# Side-chain choices for a minibinder against a YchJ-like protein

This site on the YchJ-like middle NTF2-like domain-containing protein from Parachlamydia poses a double problem. A binder must satisfy the backbone hydrogen bonds of an exposed strand while covering a neighbouring hydrophobic surface with a polar, partly acidic rim. All structures and effects here come from computation, not experiment.

Target sequence: MAIFCPCDTGKLYEDCCQNLHNGAFPENALALMRSRYSAYALQLAAYIIRTTHLKNPHYDQDHRRWTREILCFCQNTIFHKLEILDFIDGEDEAYVTFDAHLIQDKQPLDLIEKSHFEKVNRQWLYRDACHITHS

Starting 65-residue minibinder: QIEVYVIIRVRSARRARALLIVLAEHGIEAEYRKDGEDHNIFLRSPFMQVMARIQRDLRAELARQ

Modelled complex:
Amino acid sequence: MAIFCPCDTGKLYEDCCQNLHNGAFPENALALMRSRYSAYALQLAAYIIRTTHLKNPHYDQDHRRWTREILCFCQNTIFHKLEILDFIDGEDEAYVTFDAHLIQDKQPLDLIEKSHFEKVNRQWLYRDACHITHS
Amino acid sequence: QIEVYVIIRVRSARRARALLIVLAEHGIEAEYRKDGEDHNIFLRSPFMQVMARIQRDLRAELARQ
Repeated sequence: MAIFCPCDTGKLYEDCCQNLHNGAFPENALALMRSRYSAYALQLAAYIIRTTHLKNPHYDQDHRRWTREILCFCQNTIFHKLEILDFIDGEDEAYVTFDAHLIQDKQPLDLIEKSHFEKVNRQWLYRDACHITHS
Repeated sequence: QIEVYVIIRVRSARRARALLIVLAEHGIEAEYRKDGEDHNIFLRSPFMQVMARIQRDLRAELARQ
């Protein structure tokens, strides 16, 4: 059954994130970020873990526990919309600022983050969040 | 001006309060500011990884409130 990709590109999943979830490397950090968002929406906890940089401050060596936590979050969340606010590309580092529109318990919950990505051995990985200025 | 990493925006004081309590229990610094109907929580940790880590406790706290 064909579905629109949860990463909110307007493309079908099979034409967007499916290949990335099946092992293809994203071409850039934006593609990685979108594929992680769709992975959360599709409860693909293993993808989240294997695309997280080992030096991420929240990296959990106990992958069974981390998987259970990811699935709990996914199962209580509707991933409604994703808006990309900025993308700063680079050869080995990149940044994506996004506004994720989530729903939990029928209540909106929005997240704005500037995510930092690093390329390690030709693979983009989620490194951490960076500060943003808010007024 | 607030120097933050992540902004969480919710539309209820109940949910904002639960988030602040649970974030504090997990040692995650957060600030709260109401702006109109938006309840904004400002934190210095990646949101989705944080949300995954706290989700069970957040659900329990919301049930108590």

Each trial is compared with the parent sequence, meaning the best design up to that point.

## 1. Q1L and R15K

Binder Q1 lies against target T133, while R15, in the first helix, hydrogen-bonds to target Q104 and forms a salt bridge with D105. The predicted effect of Q1L and R15K is that binding gets neither stronger nor weaker. Leucine keeps the T133 contact and lysine both polar interactions, which may explain the tie. Neither change is kept.

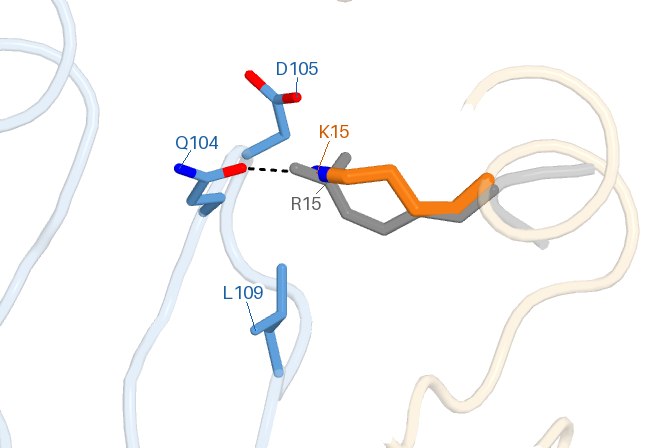
R15K beside target Q104, D105 and L109, with the old side chain gray, the new one orange and target residues blue. The close-ups each come from a single predicted structure, whose polar contacts are dashed; the text follows the consensus of the predictions, so the two can differ.

## 2. S45Q and A52V

Binder loop residue S45 grazes target H58, and A52, in the second helix, touches target E69 and I70. Together, S45Q and A52V are predicted to strengthen binding greatly. Q45 makes no steady contact, but V52 adds the rings of target Y40 and F73. Fuller hydrophobic packing is a plausible cause, though neither change is tested alone. Both are carried forward.

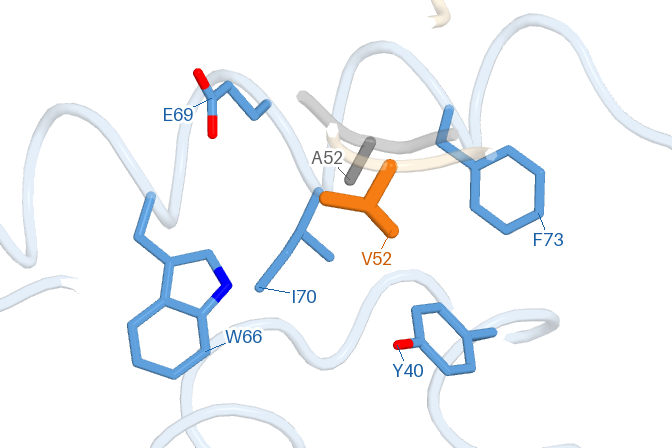
A52V among target Y40, W66, E69, I70 and F73.

## 3. V4F

Binder V4, just before the first strand, pairs its backbone with target I132 and touches I132 and H134. The V4F variant is expected to bind about as tightly as the parent sequence. Phenylalanine makes the same contacts, so its extra bulk apparently offers little. Valine stays.

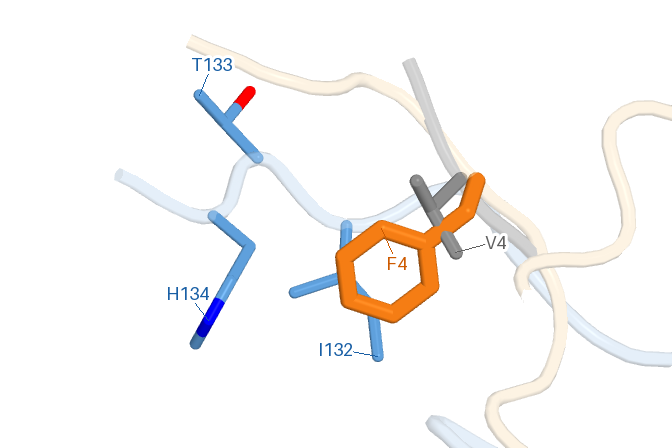
V4F beside target I132, T133 and H134.

## 4. I8L and Q55R

Binder strand residue I8 touches target L109. On the second helix, Q55 rests against target C72, F73 and N76 and hydrogen-bonds to Q104. What I8L and Q55R do is sharply reduce predicted binding. L8 still meets L109, but R55 engages target N76 and D105 and gives up C72, F73 and Q104. Its new salt bridge may not repay the loss of glutamine's fit. Both changes are dropped.

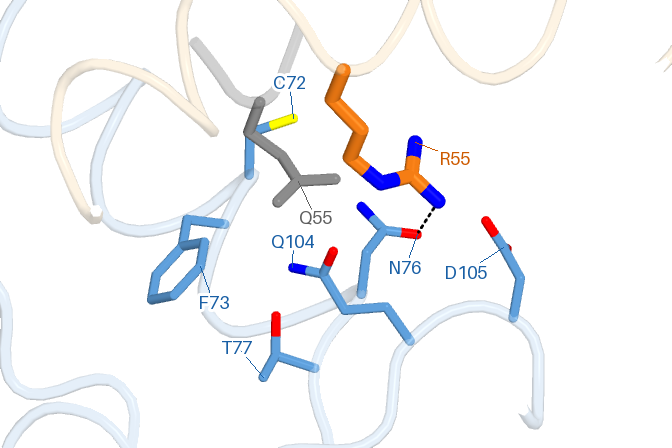
Q55R near target C72, F73, N76, Q104 and D105.

## 5. L58I and L62A

Late in the binder's second helix, L58 and L62 only brush target Q104 and D105, respectively. Once L58I and L62A are in the sequence, computed affinity is much lower. Neither new residue holds a target contact, and the small interface differences do not explain the result. The leucines may support the binder's own fold, and both remain.

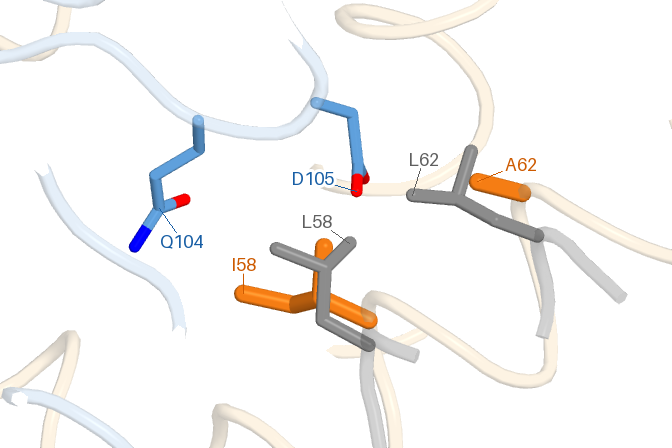
L58I and L62A with target Q104 and D105.

## 6. Y5F and R15E

Binder strand residue Y5 touches target C130 and H131, while R15 engages target Q104, D105 and Q107. Y5F and R15E together are predicted to make binding much weaker. F5 retains only H131, and E15 only Q107. Placing a negative charge near target D105 is a reasonable suspect, although the missing tyrosine hydroxyl could contribute. The parent sequence stands.

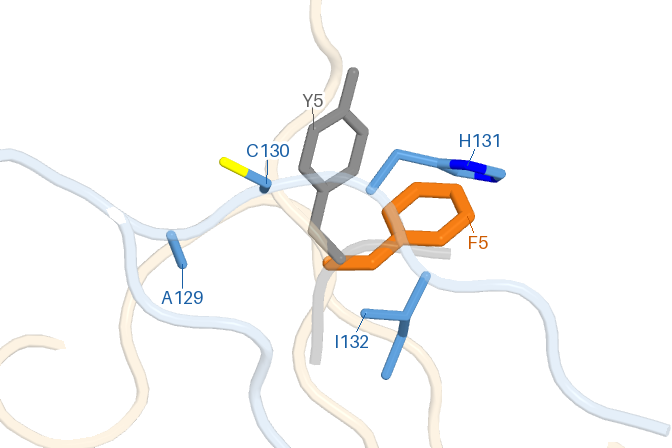
Y5F beside target A129, C130, H131 and I132.

## 7. R53S

In the parent sequence, R53 on the second helix forms salt bridges with target D60 and E69. R53S in the binder greatly weakens modelled binding. Serine loses both bridges and scarcely reaches E69, suggesting that this acidic rim favors a long, positive side chain. Arginine is retained.

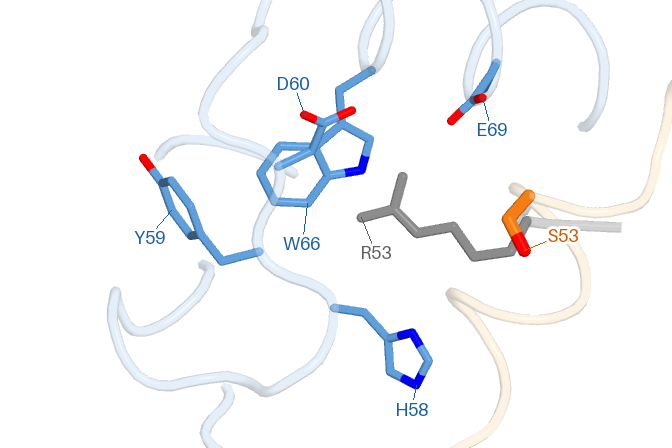
R53S near target H58, D60 and E69.

## 8. Y5K and F47A

Binder Y5 contacts target C130 and H131, and F47, at the start of the second helix, contacts target H58. The variant with Y5K and F47A is predicted to bind more tightly than the parent sequence. K5 adds target A129 and a salt bridge to D128. A47 sits against target L111, with a backbone hydrogen bond to E113. Either charge pairing or easier seating of the helix could be responsible. Both changes are carried forward.

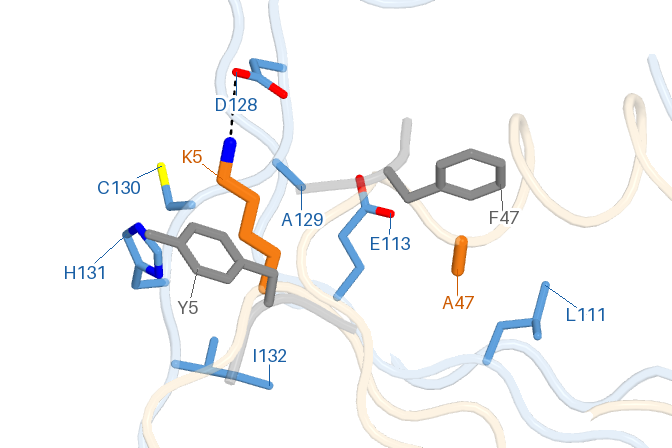
Y5K and F47A with target L111, E113, D128, A129, C130 and H131.

## 9. R9H and M51W

Binder strand residue R9 pairs its backbone with target D110, and helix residue M51 lies against target F73 and L111. R9H and M51W together cut predicted binding substantially. H9 keeps the pairing and touches target I112, while W51 adds target Q104 and L109. These gains do not explain the decline, though tryptophan may crowd the site, and binder I7 loses its packing against I112. Neither change is kept.

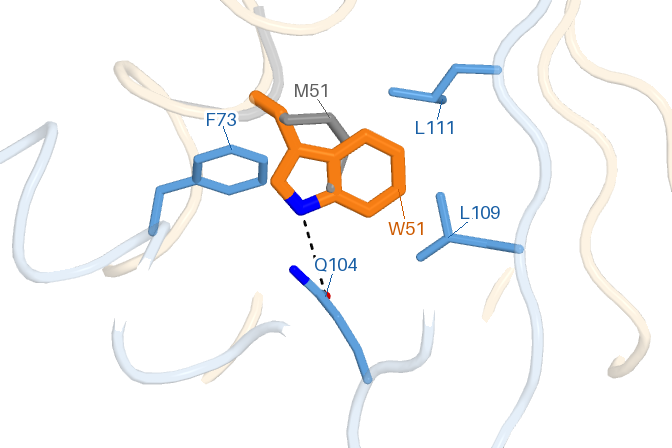
M51W among target F73, Q104, L109 and L111.

## 10. E3L and L62M

Near the binder's two ends, E3 touches target H131 and L62 skims target D105. With E3L and L62M in place, expected affinity is essentially unchanged. L3 shifts to target T133 and M62 has no lasting contact, consistent with peripheral roles for both. The parent sequence stays.

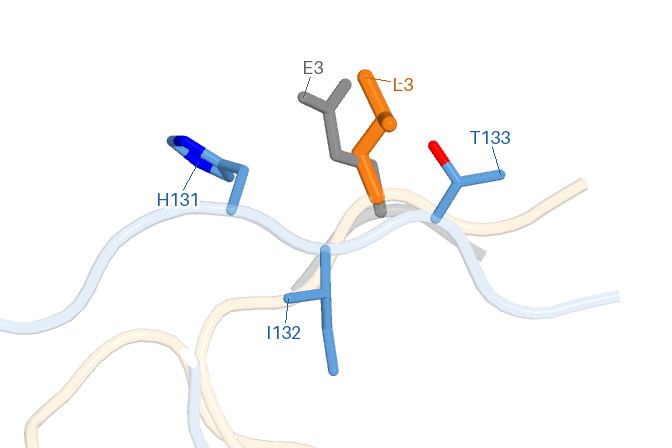
E3L beside target H131, I132 and T133.

## 11. R11Y and A47F

Binder loop residue R11 rests on target P108, while A47 meets target L111 and E113. The predicted effect of R11Y and A47F is that binding gets far weaker. Y11 adds a hydrogen bond to target D110, and F47 reaches target L102 and L109, but binder I2 loses its backbone pairing with target H134. A ring at position 47 may disturb the fit, in keeping with trial 8, although R11Y could also be responsible. Both are discarded.

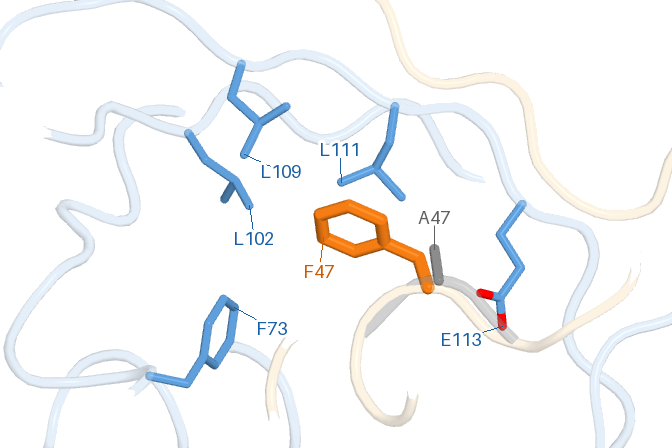
A47F among target F73, L102, L109, L111 and E113.

## 12. R9Y and M51G

Binder R9 pairs with the backbone of target D110, and M51 covers target F73 and L111. The variant with R9Y and M51G is computed to bind far less tightly than the parent sequence. Y9 keeps the pairing and touches target I112, while G51 hardly reaches F73. Glycine probably leaves a gap and loosens the helix. However, as in trial 9, a ring at position 9 accompanies lost packing by binder I7, so either change could matter. Neither is kept.

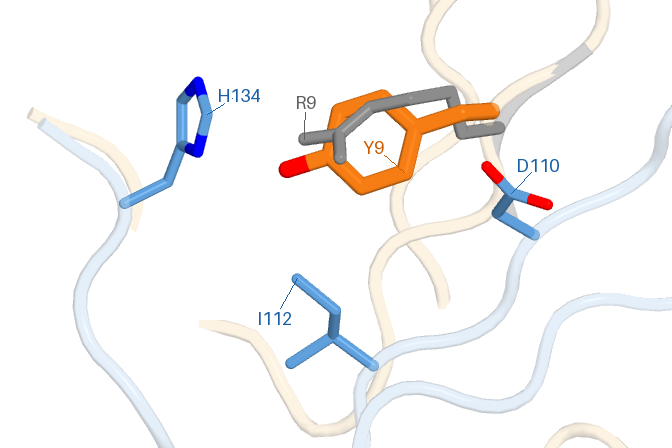
R9Y beside target D110, I112 and H134.

## 13. V6S

Binder V6, in the first strand, lies against target E113. What V6S does is boost predicted binding. Serine keeps that contact, and neighbouring binder K5 gains a backbone hydrogen bond with target K114, although binder I2 loses its bond to target H134. A small polar residue may suit the nearby glutamate and let the strands pair more closely here. The change is carried forward.

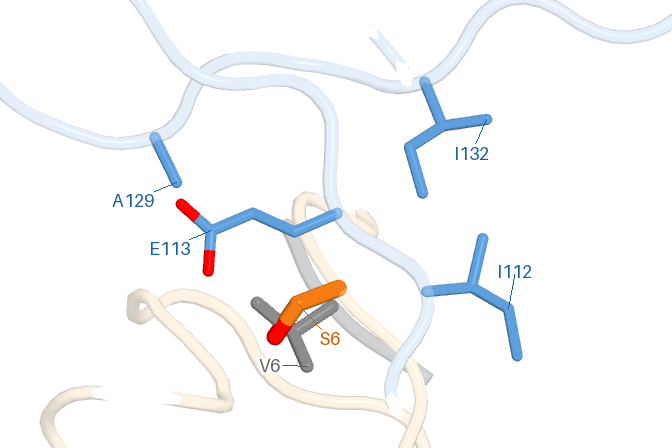
V6S near target I112, E113, A129 and I132.

## 14. K5L and R59T

Binder K5 now pairs with target K114 and touches A129 and C130, while helix residue R59 hydrogen-bonds to target N76. Once K5L and R59T are in the sequence, modelled affinity is about the same. L5 loses the backbone bond but adds target H131, and T59 only grazes N76. Neither positive charge appears essential in this setting. The parent sequence is retained.

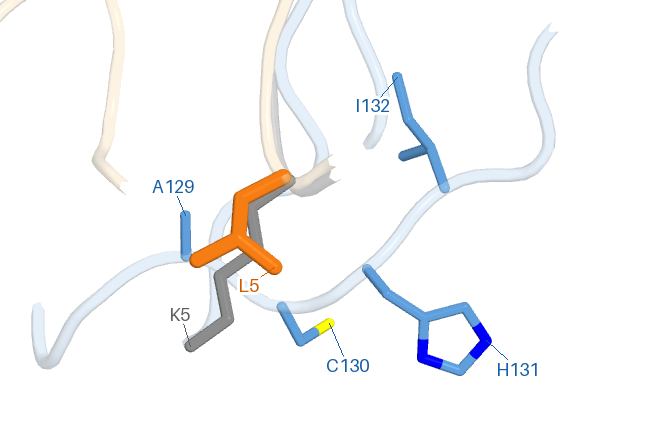
K5L beside target A129, C130, H131 and I132.

## 15. R11A and A47V

Binder R11 touches target P108, and A47 meets target L111 while bonding to E113 through its backbone. The expected effect of R11A and A47V is little change in binding. Those contacts persist, and binder R9 gains salt bridges to target D99 and D110 without evident net benefit. Position 47 seems to have room for valine. Neither change is adopted.

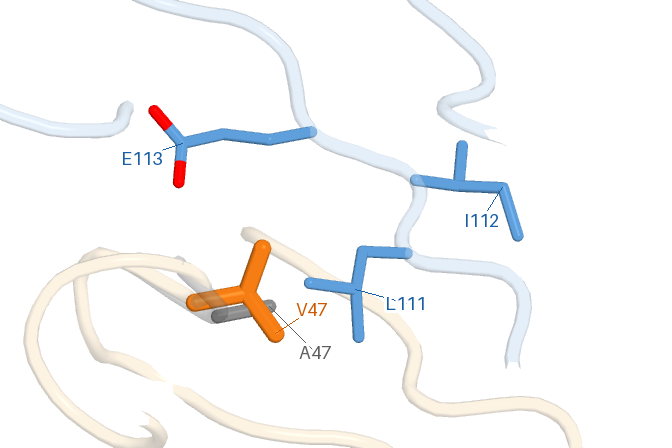
A47V beside target L111, I112 and E113.

## 16. K5Q and M48I

Binder K5 contacts target K114, A129 and C130, while M48, on the second helix, nestles against target Y40, F73 and L111. K5Q and M48I in the binder leave predicted binding about as it is. Q5 preserves lysine's contacts, and I48 keeps Y40 while trading F73 and L111 for target F98. One set of hydrophobic contacts may compensate for the other. The parent sequence stays.

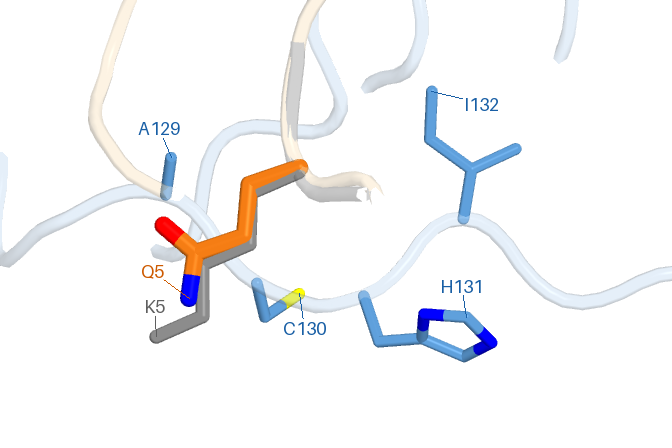
K5Q beside target A129, C130, H131 and I132.

## What this target wants from a binder

The best design carries Y5K, V6S, S45Q, F47A and A52V. It is predicted to bind far better than the starting design, and its interface is modelled with confidence.

Final sequence: QIEVKSIIRVRSARRARALLIVLAEHGIEAEYRKDGEDHNIFLRQPAMQVMVRIQRDLRAELARQ

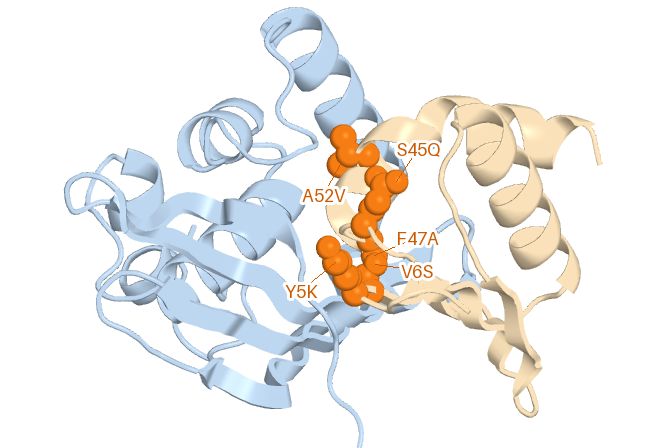
The final complex, with the target pale blue, the binder pale orange and side chains that differ from the start as orange spheres.

The predictions favor backbone pairing from binder positions 4, 5, 7 and 9 to target I132, K114, I112 and D110, respectively. Along this stretch, position 6 prefers serine to valine, while position 5 accepts lysine, leucine or glutamine.

On the binder's second helix, they favor a small residue at 47 and medium-sized hydrophobic residues at 48, 51 and 52, together covering target Y40, I70, F73 and L111. Around the rim, they favor a positive charge at binder position 15 near target D105, glutamine at 55 near target Q104, and arginine at 53, although that arginine's salt bridges are absent from the final model.

The clearest change to avoid is shortening binder R53 to serine. Evidence from paired changes also argues against an acid at 15, rings at 9, 11 or 47, tryptophan or glycine at 51, arginine at 55, and combining L58I with L62A. Added contacts alone are a poor guide here, since several bulky replacements touch more of the target in variants predicted to bind much less well.